Target, a DUF3718 domain-containing protein from Gammaproteobacteria: MKKLLIATLFASAFAMTPTVRAADAISLRICEYVSVNDKKRLRSFLKSNKLKLRNIFKNIRCNDQNLLVFAASSNALDVGELLIGKLSKKIVRKNIEAVAAHSKHLEAKIKRRIK

Starting nanobody, numbered sequentially along the chain: QVQLQESGGGLVQAGGSLRLSCAASGTILSLYLTGWYRQAPGKEREFVAAILSDGSLRYADSVKGRFTISRDNAKNTVYLQMNSLKPEDTAVYYCAVLTRGPTPGNYIPYWGQGTQVTVSS

All structures and binding outcomes here were computed, not measured.

## Variant 1: position 33

The first mutation was L to I at position 33, in CDR1, where the leucine rested against target E32 and hydrogen bonded to it through the backbone. Predicted affinity fell, and no reliable pose emerged. Branching next to the backbone may have disturbed that close fit.

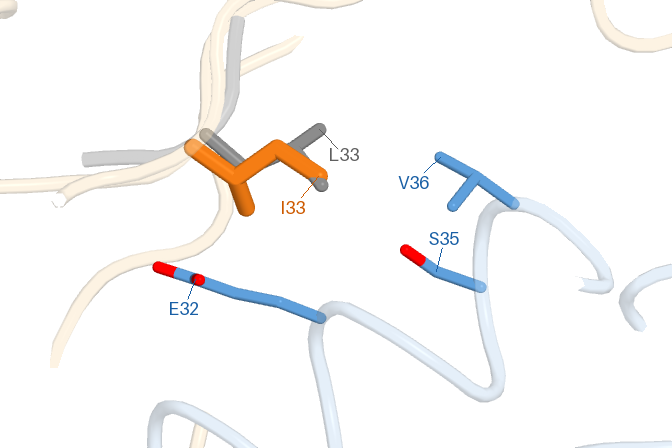
L to I at position 33 near target E32, S35 and V36, with the old side chain gray, the new one orange and the target's residues blue. These views use one predicted model apiece and draw its polar contacts as dashes; the text goes by what most predictions agree on, which may be fewer bonds.

## Variant 2: position 50

In CDR2, A to T at position 50 replaced a methyl group that just grazed target V36. The variant ranked lower and could not be placed with confidence. Threonine was perhaps too large or polar beside that valine.

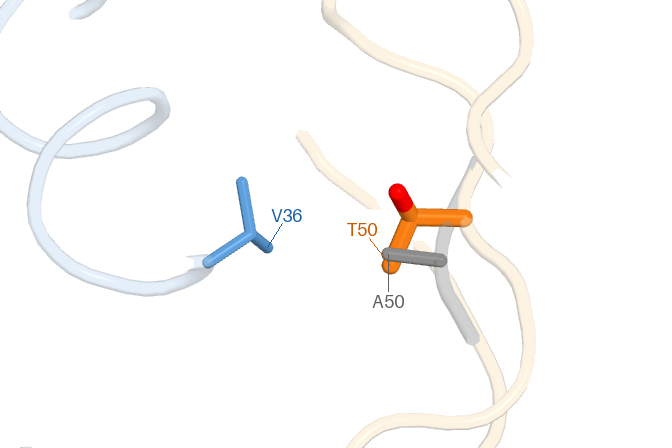
A to T at position 50, beside target V36.

## Variant 3: position 106

N to T at position 106 changed a CDR3 residue that lay against target R61 and D64, hydrogen bonding to D64 and to the backbone of N63 and D64. Predicted affinity dropped, leaving the pose uncertain. Threonine probably could not reproduce the amide's bonds to this loop.

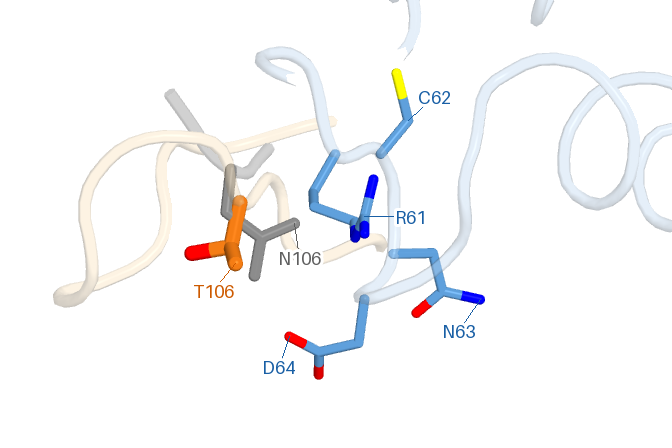
N to T at position 106, overlaid on the earlier pose, with target R61, C62, N63 and D64.

## Variant 4: positions 33, 52 and 108

This variant combined L to V at position 33, L to D at position 52 and I to Y at position 108. The old residues touched target E32, Y33 and N63, respectively. It ranked below the starting design. With no dependable pose and several simultaneous changes, no single mutation could be blamed.

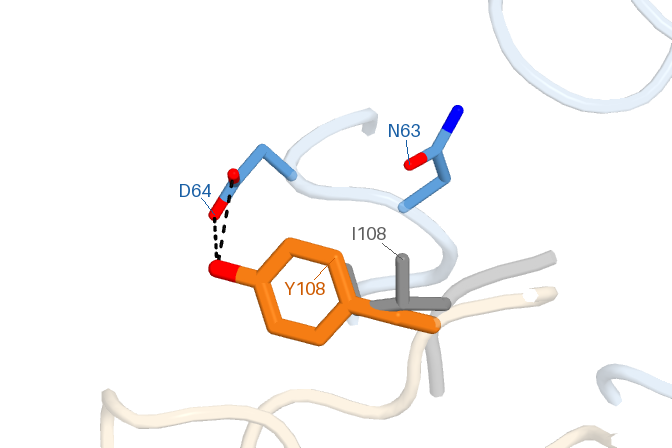
I to Y at position 108, near target N63 and D64.

## Variant 5: position 106

N to R at position 106 again replaced the amide bonded to target N63 and D64. Predicted affinity declined, and the binding mode was unresolved. Although arginine could in principle pair with D64, its length may have been a poor fit, and target R61 carries the same charge.

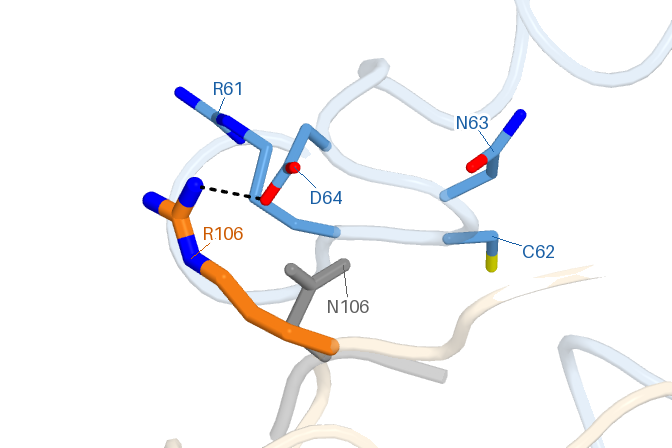
N to R at position 106, with target R61, C62, N63 and D64.

## Variant 6: position 52

The CDR2 leucine lying against target Y33 was changed next, L to R at position 52. This ranked lower and gave no trustworthy pose. A positive charge may have been unwelcome near target R29 and R41.

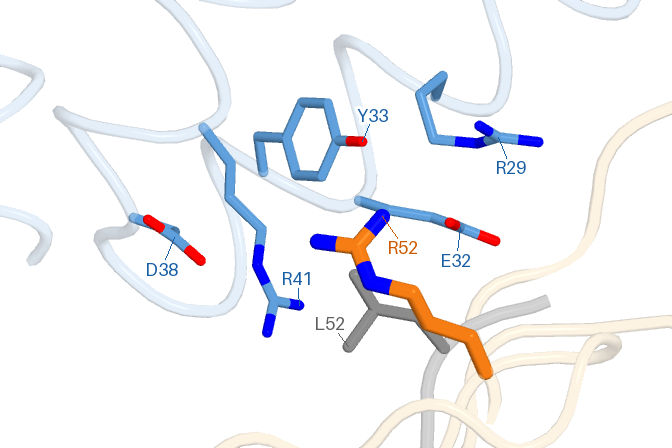
L to R at position 52, overlaid on the earlier pose, with target R29, E32, Y33, D38 and R41.

## Variant 7: position 52

L to F at position 52 put a ring in place of the same leucine beside target Y33. Predicted affinity rose, making this the running best. F52 touched both E32 and Y33 of the target, while binder L33 and R58 gained contacts with V36. The broader nonpolar surface apparently outweighed the loss of binder S53's hydrogen bonds to E32 and of D54's packing against R29.

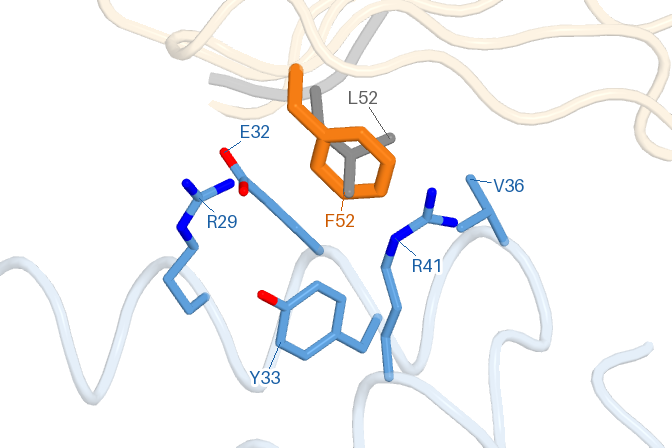
L to F at position 52, among target R29, E32, Y33, V36 and R41.

## Variant 8: position 58

R to F at position 58 replaced a CDR2 arginine that contacted target V36, bonded to the backbone of V36 and N37, and formed a salt bridge with D38, close to the like charge of R41. The variant ranked higher and was carried forward. F58 lay across V36, N37 and D38, and binder S56 replaced L57 as the hydrogen bond partner of R41. Packing, perhaps with relief of repulsion, seemed to compensate for the salt bridge.

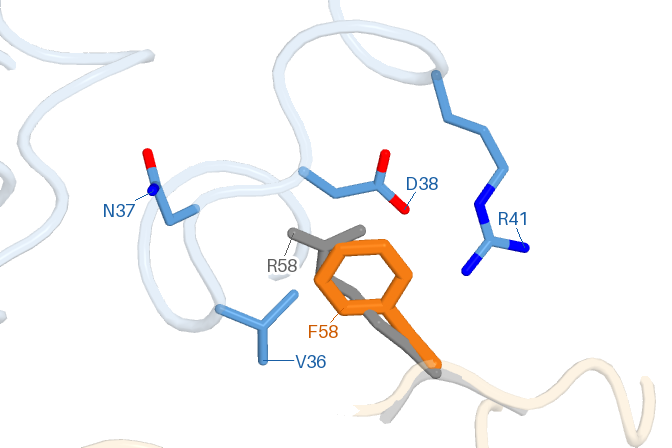
R to F at position 58, with target V36, N37, D38 and R41.

## Variant 9: position 107

Y to F at position 107 removed a hydroxyl from CDR3. The tyrosine sat against target D24, S27, L28 and C31, hydrogen bonded to D24, and paired backbone to backbone with R61 and N63. Predicted affinity fell sharply. The ring stayed on S27, L28 and C31, but the D24 contacts and R61 pairing disappeared, suggesting that the hydroxyl anchored the loop in this background.

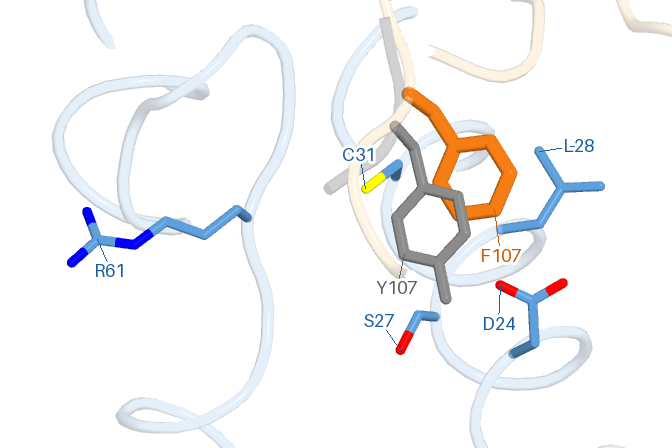
Y to F at position 107, with target D24, S27, L28, C31 and R61.

## Variant 10: position 56

S to G at position 56 deleted the CDR2 side chain that hydrogen bonded to target R41. The result ranked far lower, without a convincing pose. Both the missing bond and glycine's flexibility could have contributed.

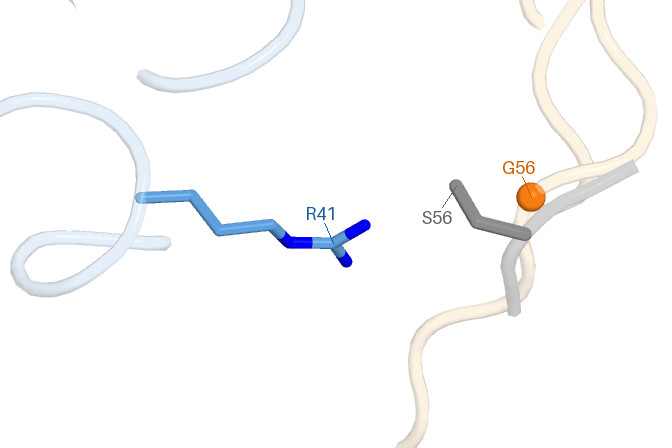
S to G at position 56, near target R41.

## Variant 11: position 52

F to Y at position 52 added a hydroxyl to the ring now touching target R29, E32, Y33 and R41. Predicted affinity increased, and this became the running best. Y52 kept Y33 and R41 and gained a hydrogen bond to D38, the likely benefit. The bond to R41 passed from binder S56 back to the L57 backbone.

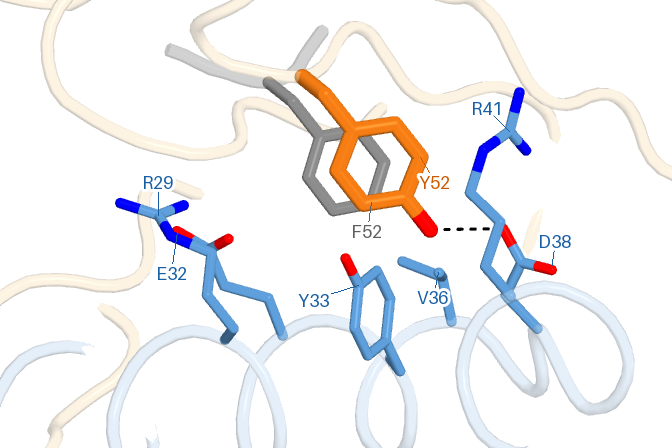
F to Y at position 52, among target R29, E32, Y33, V36, D38 and R41.

## Variant 12: position 105

G to P at position 105 altered a CDR3 glycine whose backbone paired with that of target R61. The variant ranked lower. Proline only brushed target D24, N59 and R61; its rigid ring and missing amide hydrogen probably prevented the pairing.

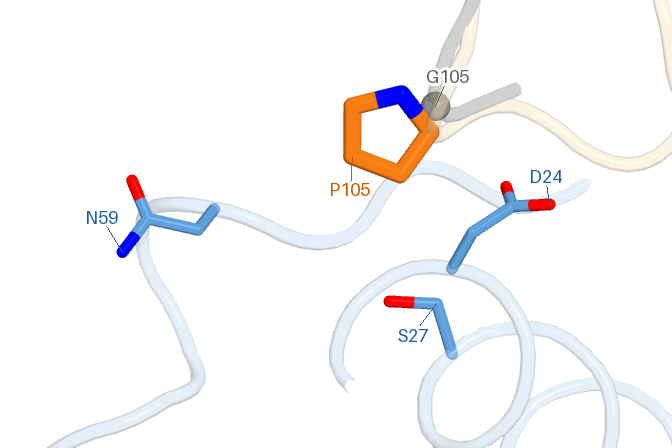
G to P at position 105, near target D24, S27 and N59.

## Variant 13: position 106

N to S at position 106 shortened the residue touching target R61 and hydrogen bonding to D64. Predicted affinity dropped steeply. Serine made no lasting contact, and binder Y107 lost its pairing with R61 and I108 its contact with N63, although small gains appeared elsewhere. As with threonine and arginine, the inference was that this loop needed asparagine's particular reach and bonding geometry.

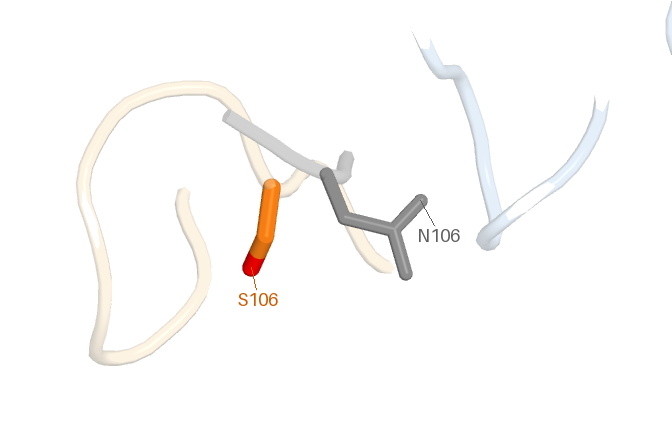
N to S at position 106, with the old binder overlaid on the new pose and no target residue close enough to draw.

## Variant 14: position 33

L to Y at position 33 enlarged the residue resting on target E32 and V36, with its backbone bonded to E32. This ranked much lower. The tyrosine kept the packing but lost the hydrogen bond, and binder F58 left target N37. The ring may have been too bulky, though the contacts did not explain so large a fall.

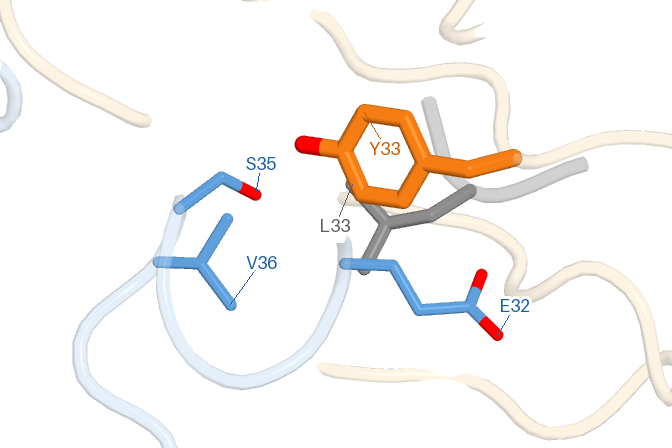
L to Y at position 33, with target E32, S35 and V36.

## Variant 15: position 53

S to F at position 53 replaced a CDR2 serine that scarcely reached target R29. Predicted affinity was essentially unchanged, so the mutation was not kept. The ring settled against R29 and binder L31 gained a backbone hydrogen bond to it, but the added contact brought no evident benefit.

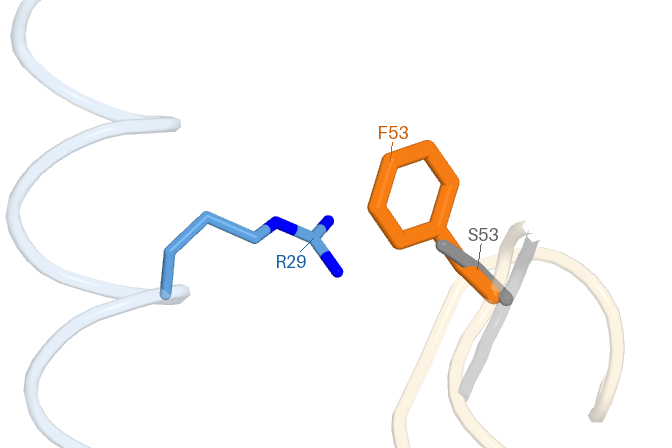
S to F at position 53, beside target R29.

## Variant 16: positions 52, 58 and 107

Y to F at position 52, F to K at position 58 and Y to F at position 107 were made together. Y52 had touched target Y33 and R41 and bonded to D38, F58 had covered V36 through D38, and Y107 had bonded to D24 while lying on S27, L28 and C31. The combination ranked higher and became the running best.

F52 spread over target E32, Y33, V36 and R41, and K58 formed a salt bridge with D38 despite the nearby R41. F107 lost the hydrogen bonds to D24 and R61 but, unlike in variant 9, still touched D24. Binder S53 regained its bonds to E32 and D54 formed a salt bridge with R29, while L33 lost its bond to E32. No one mutation could be credited, but changes at 52 and 107 that reversed an earlier gain or repeated an earlier loss evidently depended on context.

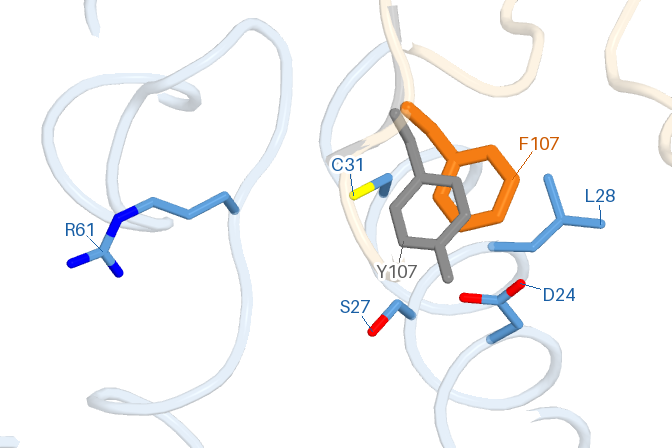
Y to F at position 107, with target D24, S27, L28, C31 and R61.

## Variant 17: position 32

Y to H at position 32 changed a CDR1 ring that leaned on target L28. Predicted affinity fell substantially. Histidine only skimmed target L28 and E32, and binder F52 and S53 lost their hold on E32, although L33 bonded to it again and S53 bonded to R29. The smaller, more polar ring probably covered the leucine poorly.

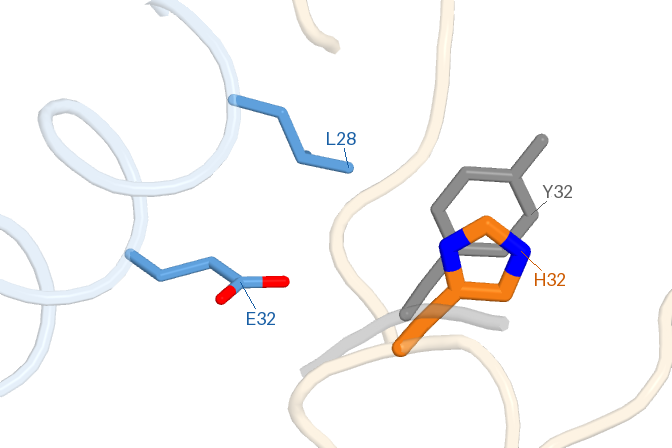
Y to H at position 32, near target L28 and E32.

## What the target wants

Variant 16 was the best overall, ranking far above the start with a confidently predicted interface. It differed by L to F at position 52, R to K at position 58 and Y to F at position 107.

Final sequence: QVQLQESGGGLVQAGGSLRLSCAASGTILSLYLTGWYRQAPGKEREFVAAIFSDGSLKYADSVKGRFTISRDNAKNTVYLQMNSLKPEDTAVYYCAVLTRGPTPGNFIPYWGQGTQVTVSS

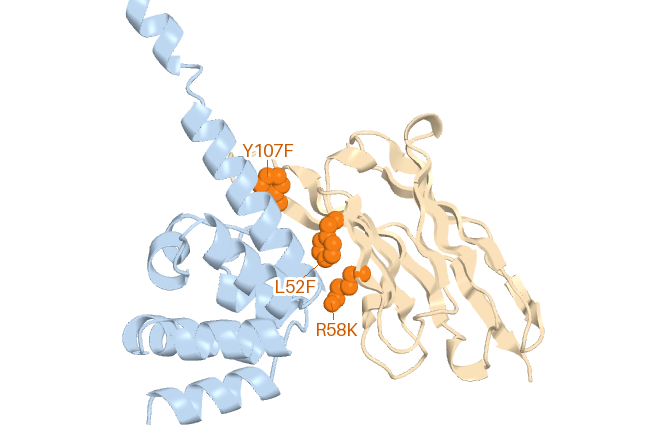
The final complex, with the target pale blue, the binder pale orange and side chains that differ from the start as orange spheres.

The predictions favored aromatic and nonpolar cover on the target's helical face: tyrosine at binder position 32 over L28, leucine at 33 against E32 and V36, phenylalanine or tyrosine at 52 beside Y33, and a ring at 107 over S27, L28 and C31. Binder F47 and L98 completed that surface.

Polar contacts surrounded it. Asparagine at 106 held the target's R61 to D64 loop, while binder D54, K58 and R100 paired with target R29, D38 and D24. Position 58 also accepted phenylalanine, and 53 tolerated a ring.

The predictions argued against replacing N106, proline at 105, glycine at 56, histidine at 32, threonine at 50, arginine at 52, and isoleucine or tyrosine at 33. Removing the hydroxyl at 107 was costly alone and was favored only alongside the changes at 52 and 58.